Sequence changes in a nanobody designed against a DUF3168 protein

The target is a DUF3168 domain-containing protein from Beutenbergiaceae.

Target sequence: MIDLTLVLTAAAGRLAAAGVADYEPDGVYPSGATGVVLKNMPTGPDRVVVLNAYQPGGTPDPNDPVETVMLQLRTRGIAYPPTDVDDLAEAAVAALSGHRAVWPGLYVSRSYRISSAQLGADQNRRQERTDNLHLTLTR

Starting nanobody, numbered sequentially rather than by an antibody scheme: QVQLQESGGGLVQAGGSLRLSCAASGNISSFNFLGWYRQAPGKEREFVAAIIGGGQLVYADSVKGRFTISRDNAKNTVYLQMNSLKPEDTAVYYCASGDKNYWGQGTQVTVSS

Modelled complex:
């Protein structure tokens, strides 16, 4: 079974390598940064991609090394323009989508978006959305 | 070992409805992922719908508004209500659980035009 923490840190590293967002392992970012955070939506910075991972299960075949993971991006943009969230989310999805990609510490044989949803604004008028990706990994 | 058994498939005309059930041999109330995938002949298995985390519902864009996933924790059962069925929905439907790496044998859904 794949280590979901490894999936999260690899995805964060991929976003940083692609120039989509900064990744600091302690989750602390200056005002005005675009940051990646694991698991929980932070108070700041305004622009952030929050990563979560879920394992939907697979075939219990010990000779099949293939693992399936759902990676969820919860993206928040600056308050204005309200479409900033969409620009950030689409850049992040593009960086994480594809075939035979090498993320930091992880080989991803296939990844693609399976769904997205607009979540509306928070109390500071920062729009949020989710995008869910299907990942196929080989161990 | 948790086992999953799908049921409720069948032959239905386009525009019709079916309800799929997935009975689990173990307690599903704490599962972080409960969902459905499908596979048509000659195609890769694709995501349909899931309940993730604390109850968030996720649907593939191709089924949004037509399919509804739900669960009954007391019966250890996950349901997929499929409405407004199209021939493109024809596939074997598989239940999936995040706590064990098992797929059931699936249940065939055939939608005739």
């Amino acid at each position: 079974m794949i280590d979901l923490t490894l999936v999260l840190t690899a995805a964060a590293g991929r976003l940083a390598a692609a120039g989509v967002a900064d990744y600091e392992p302690d989750g602390v970012y200056p005002s005005g940064a675009t940051g990646v955070v694991l698991k929980n939506m932070p108070t700041g910075p305004d622009r952030v991609v929050v990563l979560n991972a879920y394992q939907p299960g697979g075939t219990p075949d010990p000779n099949d090394p293939v693992e399936t993971v759902m990676l969820q991006l919860r993206t928040r943009g600056i308050a204005y323009p309200p479409t900033d969230v969409d620009d950030l989310a689409e850049a992040a999805v593009a960086a994480l989508s594809g075939h035979r990609a090498v993320w930091p510490g992880l080989y991803v044989s296939r990844s693609y978006r399976i769904s997205s949803a607009q979540l509306g604004a928070d109390q500071n008028r920062r729009q949020e959305r989710t995008d869910n990706l299907h990942l196929t990994l080989t161990r | 070992q948790v086992q999953l058994q799908e049921s409720g498939g069948g032959l239905v005309q386009a525009g019709g409805s079916l309800r799929l059930s997935c009975a689990a041999s173990g307690n599903i109330s704490s599962f972080n992922f409960l969902g459905w995938y499908r596979q048509a002949p000659g195609k890769e298995r694709e995501f349909v719908a899931a309940i993730i985390g604390g109850g968030q519902l996720v649907y593939a864009d191709s089924v949004k508004g037509r399919f509804t996933i739900s669960r009954d924790n007391a019966k250890n059962t996950v349901y997929l209500q499929m409405n407004s069925l199209k021939p493109e929905d024809t596939a074997v439907y598989y239940c999936a659980s995040g706590d064990k790496n098992y797929w059931g044998q699936g249940t065939q859904v055939t939608v005739s035009s």

All structures and binding outcomes come from a model's assessment of each variant's interface, not from measurement.

Round 1 makes S97D and N101E in the binder's CDR3, and predicted binding is greatly reduced. Ser97 had a backbone hydrogen bond with target Pro56, and Asn101 lay lightly against the same loop. The variant cannot be placed reliably, perhaps because two carboxylates suit this uncharged stretch poorly.

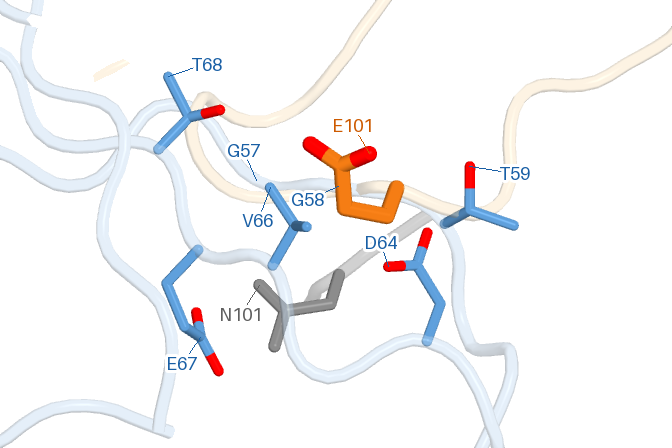
N101E overlaid on the template pose, with the old side chain gray, the new one orange and target residues, including Gly58, Asp64 and Glu67, blue. Here and below, any dashes link polar atoms that lie close in one sampled model; only those that persist from model to model count as bonds in the text.

Round 2 combines N32D, V58A and K100F, which the calculation strongly disfavors. In the template, the best design so far, Asn32 rests on target Tyr54 and Val58 on target Asn132, while Lys100 has no stable partner. Alanine may give up useful packing, but no dependable complex is available to show this.

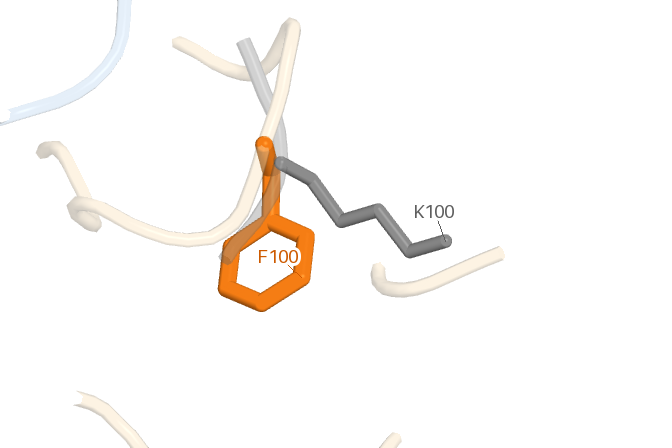
K100F overlaid on the template pose, with no target residue near enough to draw.

Round 3 introduces I52Q and N101A and is predicted to weaken binding sharply. Binder Ile52, in CDR2, sits against target Tyr54 and Met70, whereas Asn101 is peripheral. The new arrangement is uncertain, although polar glutamine is plausibly a poor match for that hydrophobic patch.

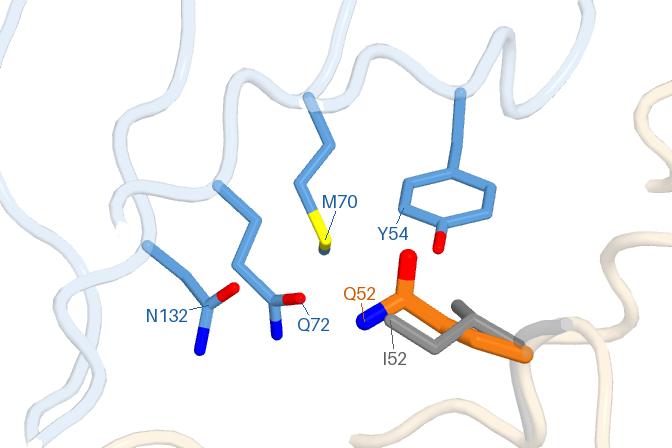
I52Q overlaid on the template pose, beside target Tyr54, Met70 and Gln72.

In round 4, V58I, Y59F and G98L give a design far less likely to bind, by the model. Val58 had packed against target Asn132, Tyr59 had grazed target Ile114 and Ser115, and Gly98 had skimmed target Gln55 and Pro56. Leucine may crowd the latter pair, but the new contacts are unresolved.

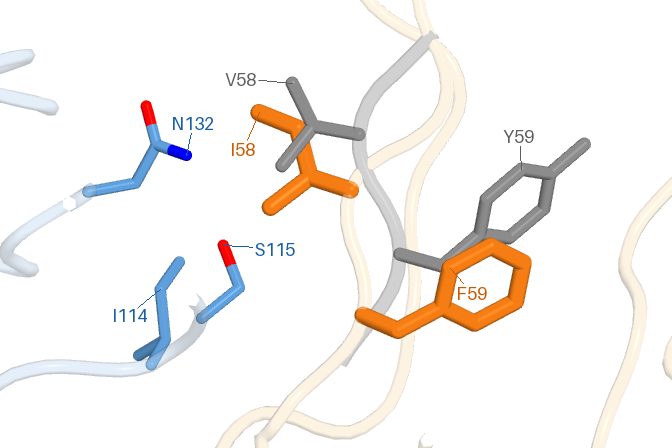
V58I and Y59F with target Ile114, Ser115 and Asn132.

Round 5 tests F33G, S97N and Y102F, and predicted binding is reduced. Glycine removes the CDR1 ring that covered target Pro56 and Met70, a likely cost. With no settled binding mode, effects on Ser97's backbone bond and on Tyr102's slight contact with target Gly58 cannot be separated from it.

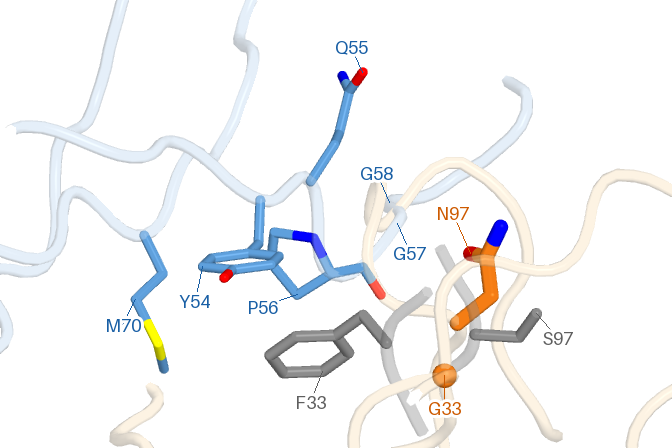
F33G and S97N overlaid on the template pose, near target Tyr54, Pro56 and Met70.

Round 6 makes Y59M, K100S and N101M. Predicted binding is improved, and this becomes the template. Met59 grazes target Ile114 and Ser115 as tyrosine did, Ser100 still lacks a steady partner, and Met101 lightly meets target Gly58, Thr59 and Pro60. CDR3 loses a charge and gains a flexible nonpolar side chain, but these marginal contacts do not explain the gain.

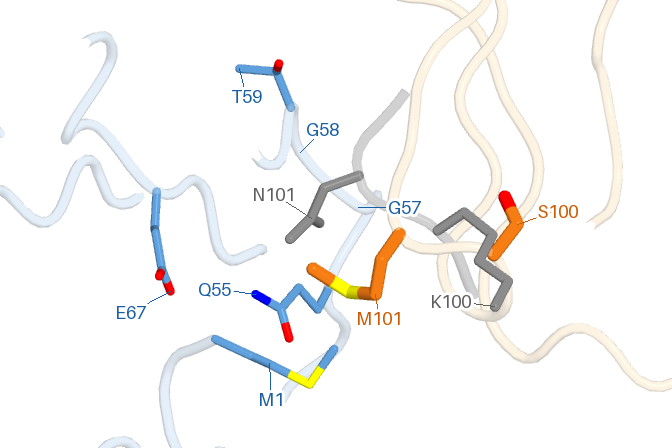
N101M and K100S with target Met1, Gln55, Gly58 and Thr59.

Round 7, with V58L and M101F, is far inferior by the score. Template Val58 fits against Met70 and Asn132 on the target's strands, and Met101 borders the target loop. Either bulkier replacement could fit badly, and the model settles on no clear complex.

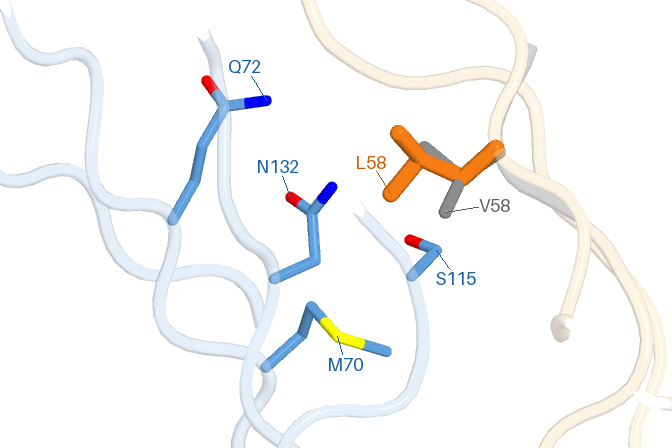
V58L with target Met70, Gln72, Ser115 and Asn132.

Round 8 alters CDR3 with A96N, S97A and G98S and is disfavored by the calculation. Asn96 keeps alanine's contact with target Pro56 and adds packing and a hydrogen bond at target Gly57, while Ser98 makes only light contact. The backbone bond from binder residue 97 moves from Pro56 to Gly57, and binder Tyr37 loses target Thr68. This suggests that a shift in the loop's seating outweighs the added bond.

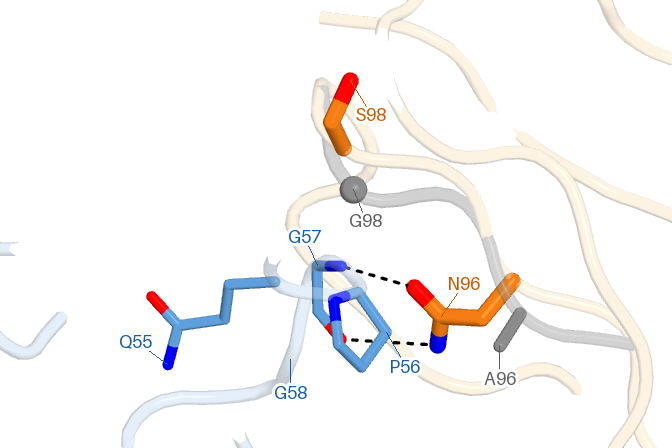
A96N and G98S with target Gln55 through Gly58.

In round 9, N32R, G53S and G98V are predicted to weaken binding greatly. Asn32 and, more faintly, Gly53 had touched target Tyr54, with Gly98 beside target Gln55 through Gly57. All three changes add bulk where room may be limited, though the variant's position remains undetermined.

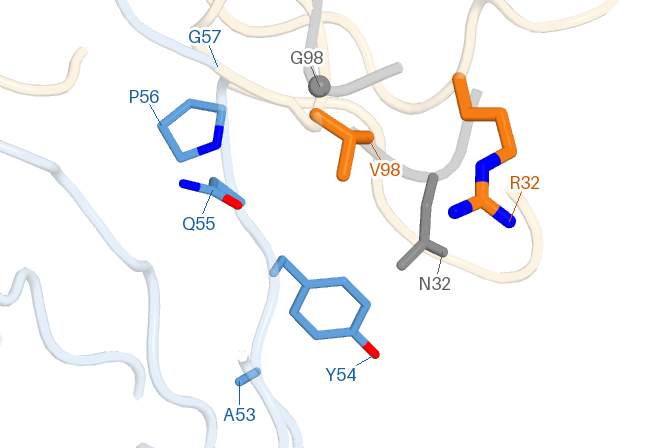
G98V and N32R overlaid on the template pose, near target Tyr54, Gln55 and Pro56.

Round 10 pairs I52V with M59V in CDR2. The result is superior by the score, and both are carried forward. Val52 retains target Tyr54 but gives up Met70, and Val59 brushes target Ser115 but no longer Ile114. Both shorter side chains touch less of the target, so the contacts leave the improvement unexplained.

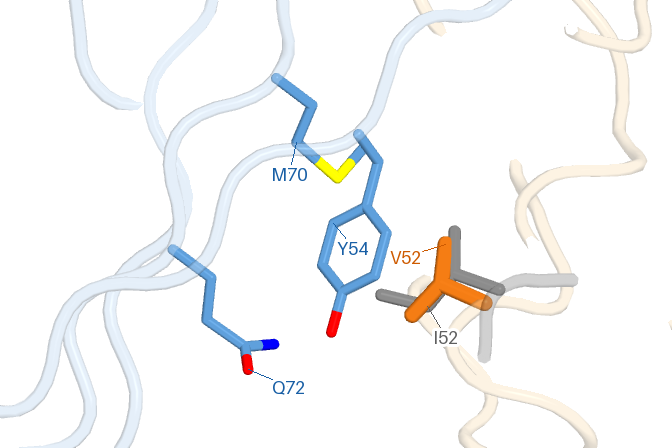
I52V with target Tyr54, Met70 and Gln72.

Round 11 applies V58L and S100E, and predicted binding falls steeply. Val58 had rested on target Met70 and Asn132, and Ser100 had skimmed target Gly57 and Gly58; no trustworthy arrangement replaces them. A second loss involving Leu58 casts suspicion on its shape, although the added charge could contribute.

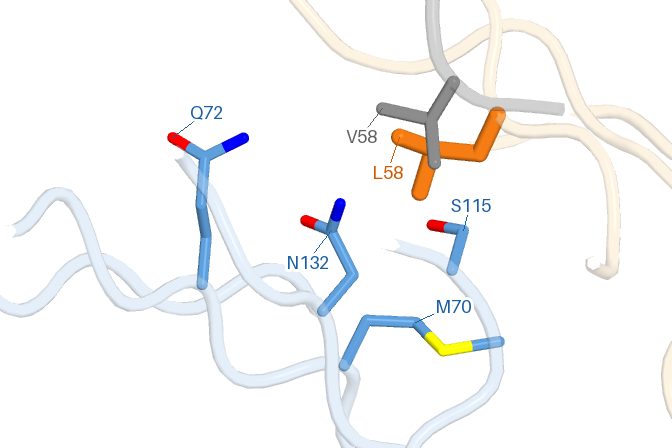
V58L beside target Met70, Gln72, Ser115 and Asn132.

Round 12 makes V52A, G53F and S97F, which the calculation heavily disfavors. Alanine trims a side chain that lay on target Tyr54, while large rings replace small residues next to target Tyr54 and Pro56. Lost packing and crowding are both plausible, but the model yields no reliable geometry.

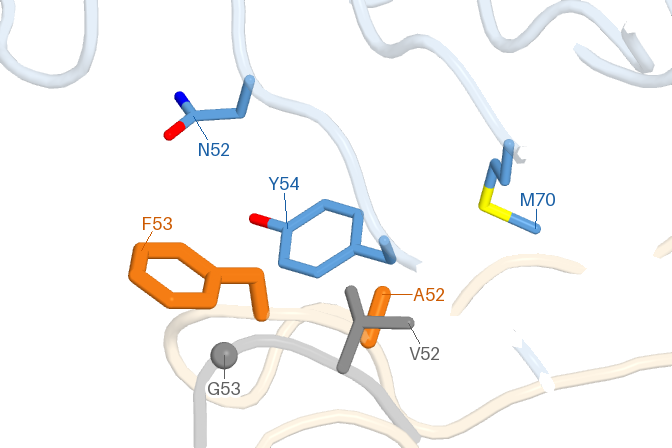
G53F and V52A overlaid on the template pose, near target Asn52, Tyr54 and Met70.

With V58G and A96V, the round 13 design is much less likely to bind, by the model. Glycine deletes the side chain that met target Met70 and Asn132, and valine adds branching where Ala96 met target Pro56. Either might account for the poorly defined complex.

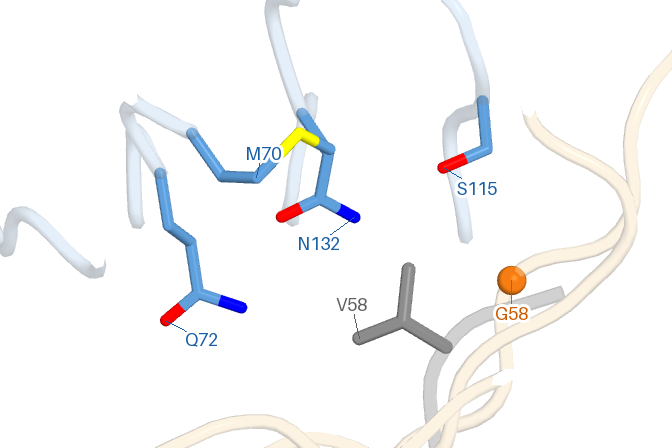
V58G with target Met70, Gln72, Ser115 and Asn132.

Round 14 introduces A96D and S97M and is far inferior by the score. Both original residues engage target Pro56, through packing and a backbone bond respectively. The new contacts are unknown, but burying aspartate against a proline ring would probably be costly.

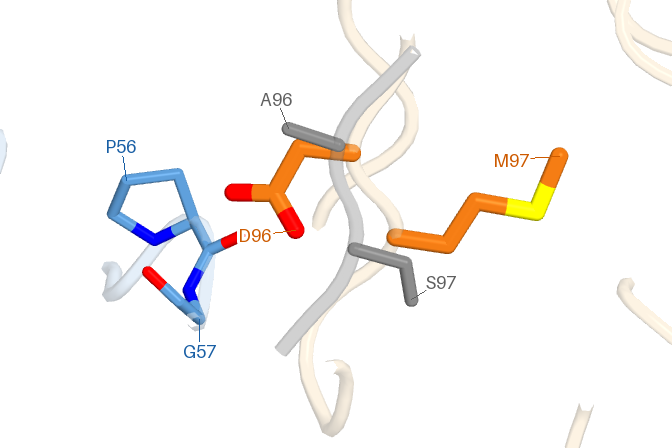
A96D and S97M overlaid on the template pose, beside target Pro56 and Gly57.

In round 15, G98Y and S100N greatly reduce predicted binding. Gly98 and Ser100 had only skimmed the target loop from Gln55 to Gly58. The variant has no convincing placement, consistent with a close backbone approach that leaves no room for tyrosine.

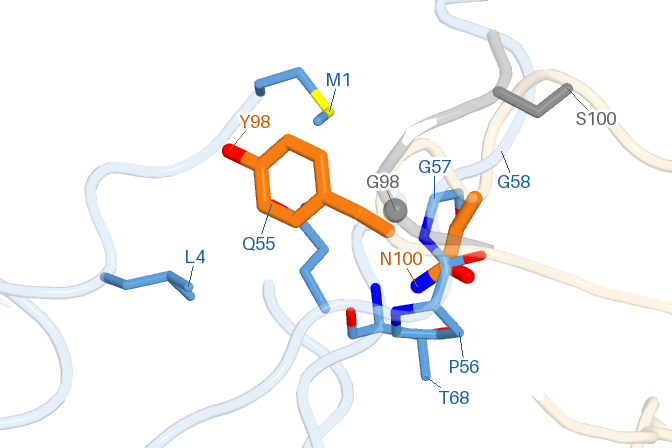
G98Y and S100N overlaid on the template pose, near target Met1, Leu4 and Gln55 through Gly58.

Round 16 combines N32D with the reversion V52I. It is predicted to strengthen binding and becomes the template. Ile52 regains target Met70 while keeping Tyr54, and Asp32 lies on that tyrosine as asparagine did. Restored hydrophobic packing may help, though neither change is isolated. Since Asp32 is tolerated here, the loss in round 2 more likely involves V58A or K100F.

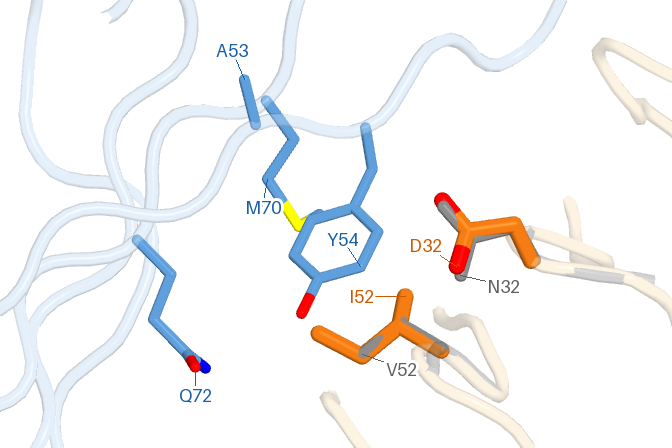
V52I and N32D with target Ala53, Tyr54, Met70 and Gln72.

Round 17 tests F33W, S97N and Y102F, and predicted binding is sharply reduced. Phe33 had nestled among target Tyr54, Gln55, Pro56 and Met70, where tryptophan may be too large. No firm complex emerges, and the other changes, beside target Pro56 and Gly58, also appear in round 5 and could contribute to both losses.

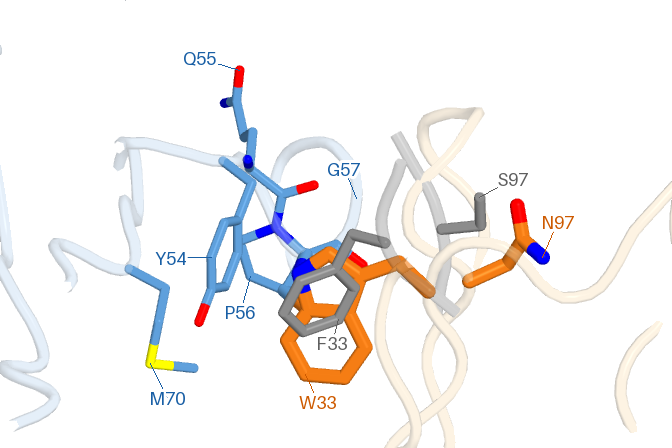
F33W and S97N with target Tyr54, Gln55, Pro56 and Met70.

The best design is that of round 16, which carries N32D, Y59V, K100S and N101M. It is far superior to the start by the score, and its interface is predicted with confidence.

Final sequence: QVQLQESGGGLVQAGGSLRLSCAASGNISSFDFLGWYRQAPGKEREFVAAIIGGGQLVVADSVKGRFTISRDNAKNTVYLQMNSLKPEDTAVYYCASGDSMYWGQGTQVTVSS

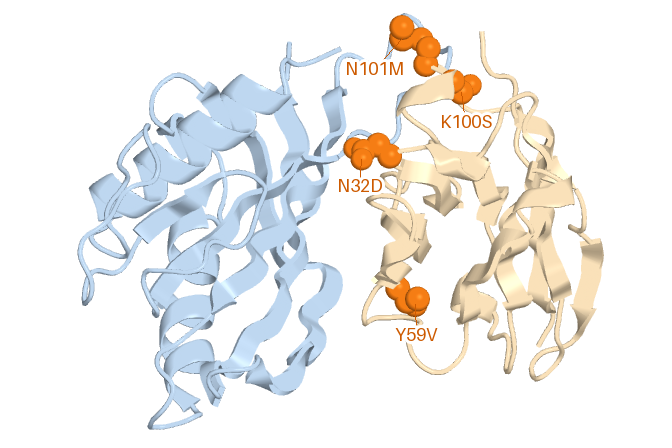
The final complex, with the target pale blue, the binder pale orange and side chains that differ from the start as orange spheres.

The predictions favor a binder that covers target Tyr54, Pro56 and Met70 with closely fitted hydrophobic side chains: phenylalanine at 33, a branched aliphatic residue at 52 and alanine at 96. Asp32 adjoins them on Tyr54. Valine is favored at 58, against target Asn132, since every variant with a smaller or larger residue there fares much worse, though always alongside other changes.

Along the target loop, the model favors backbone pairing, with binder Ser97 bonded to target Pro56, Gly98 to target Gln55 and Met101 to target Gly58. This appears to call for small residues at 96 to 98, and it accommodates methionine at 101, which also reaches target Met1. Untested binder residues complete the interface: Tyr37 and Trp103 on the same loop, Phe47 on target Met70 and Ile114, Glu44 in a salt bridge with target Arg110, Gln56 bonded to target Gln72, and Asp61 and Lys64 bonded to the target backbone at Ile114 and Ser116.

The calculations leave most room for change at the rim, at binder positions 59, 100 and 101. They disfavor designs that add bulk or charge at 96 to 98, replace Gly53, resize Phe33 or Val58, or put a polar or very small residue at 52.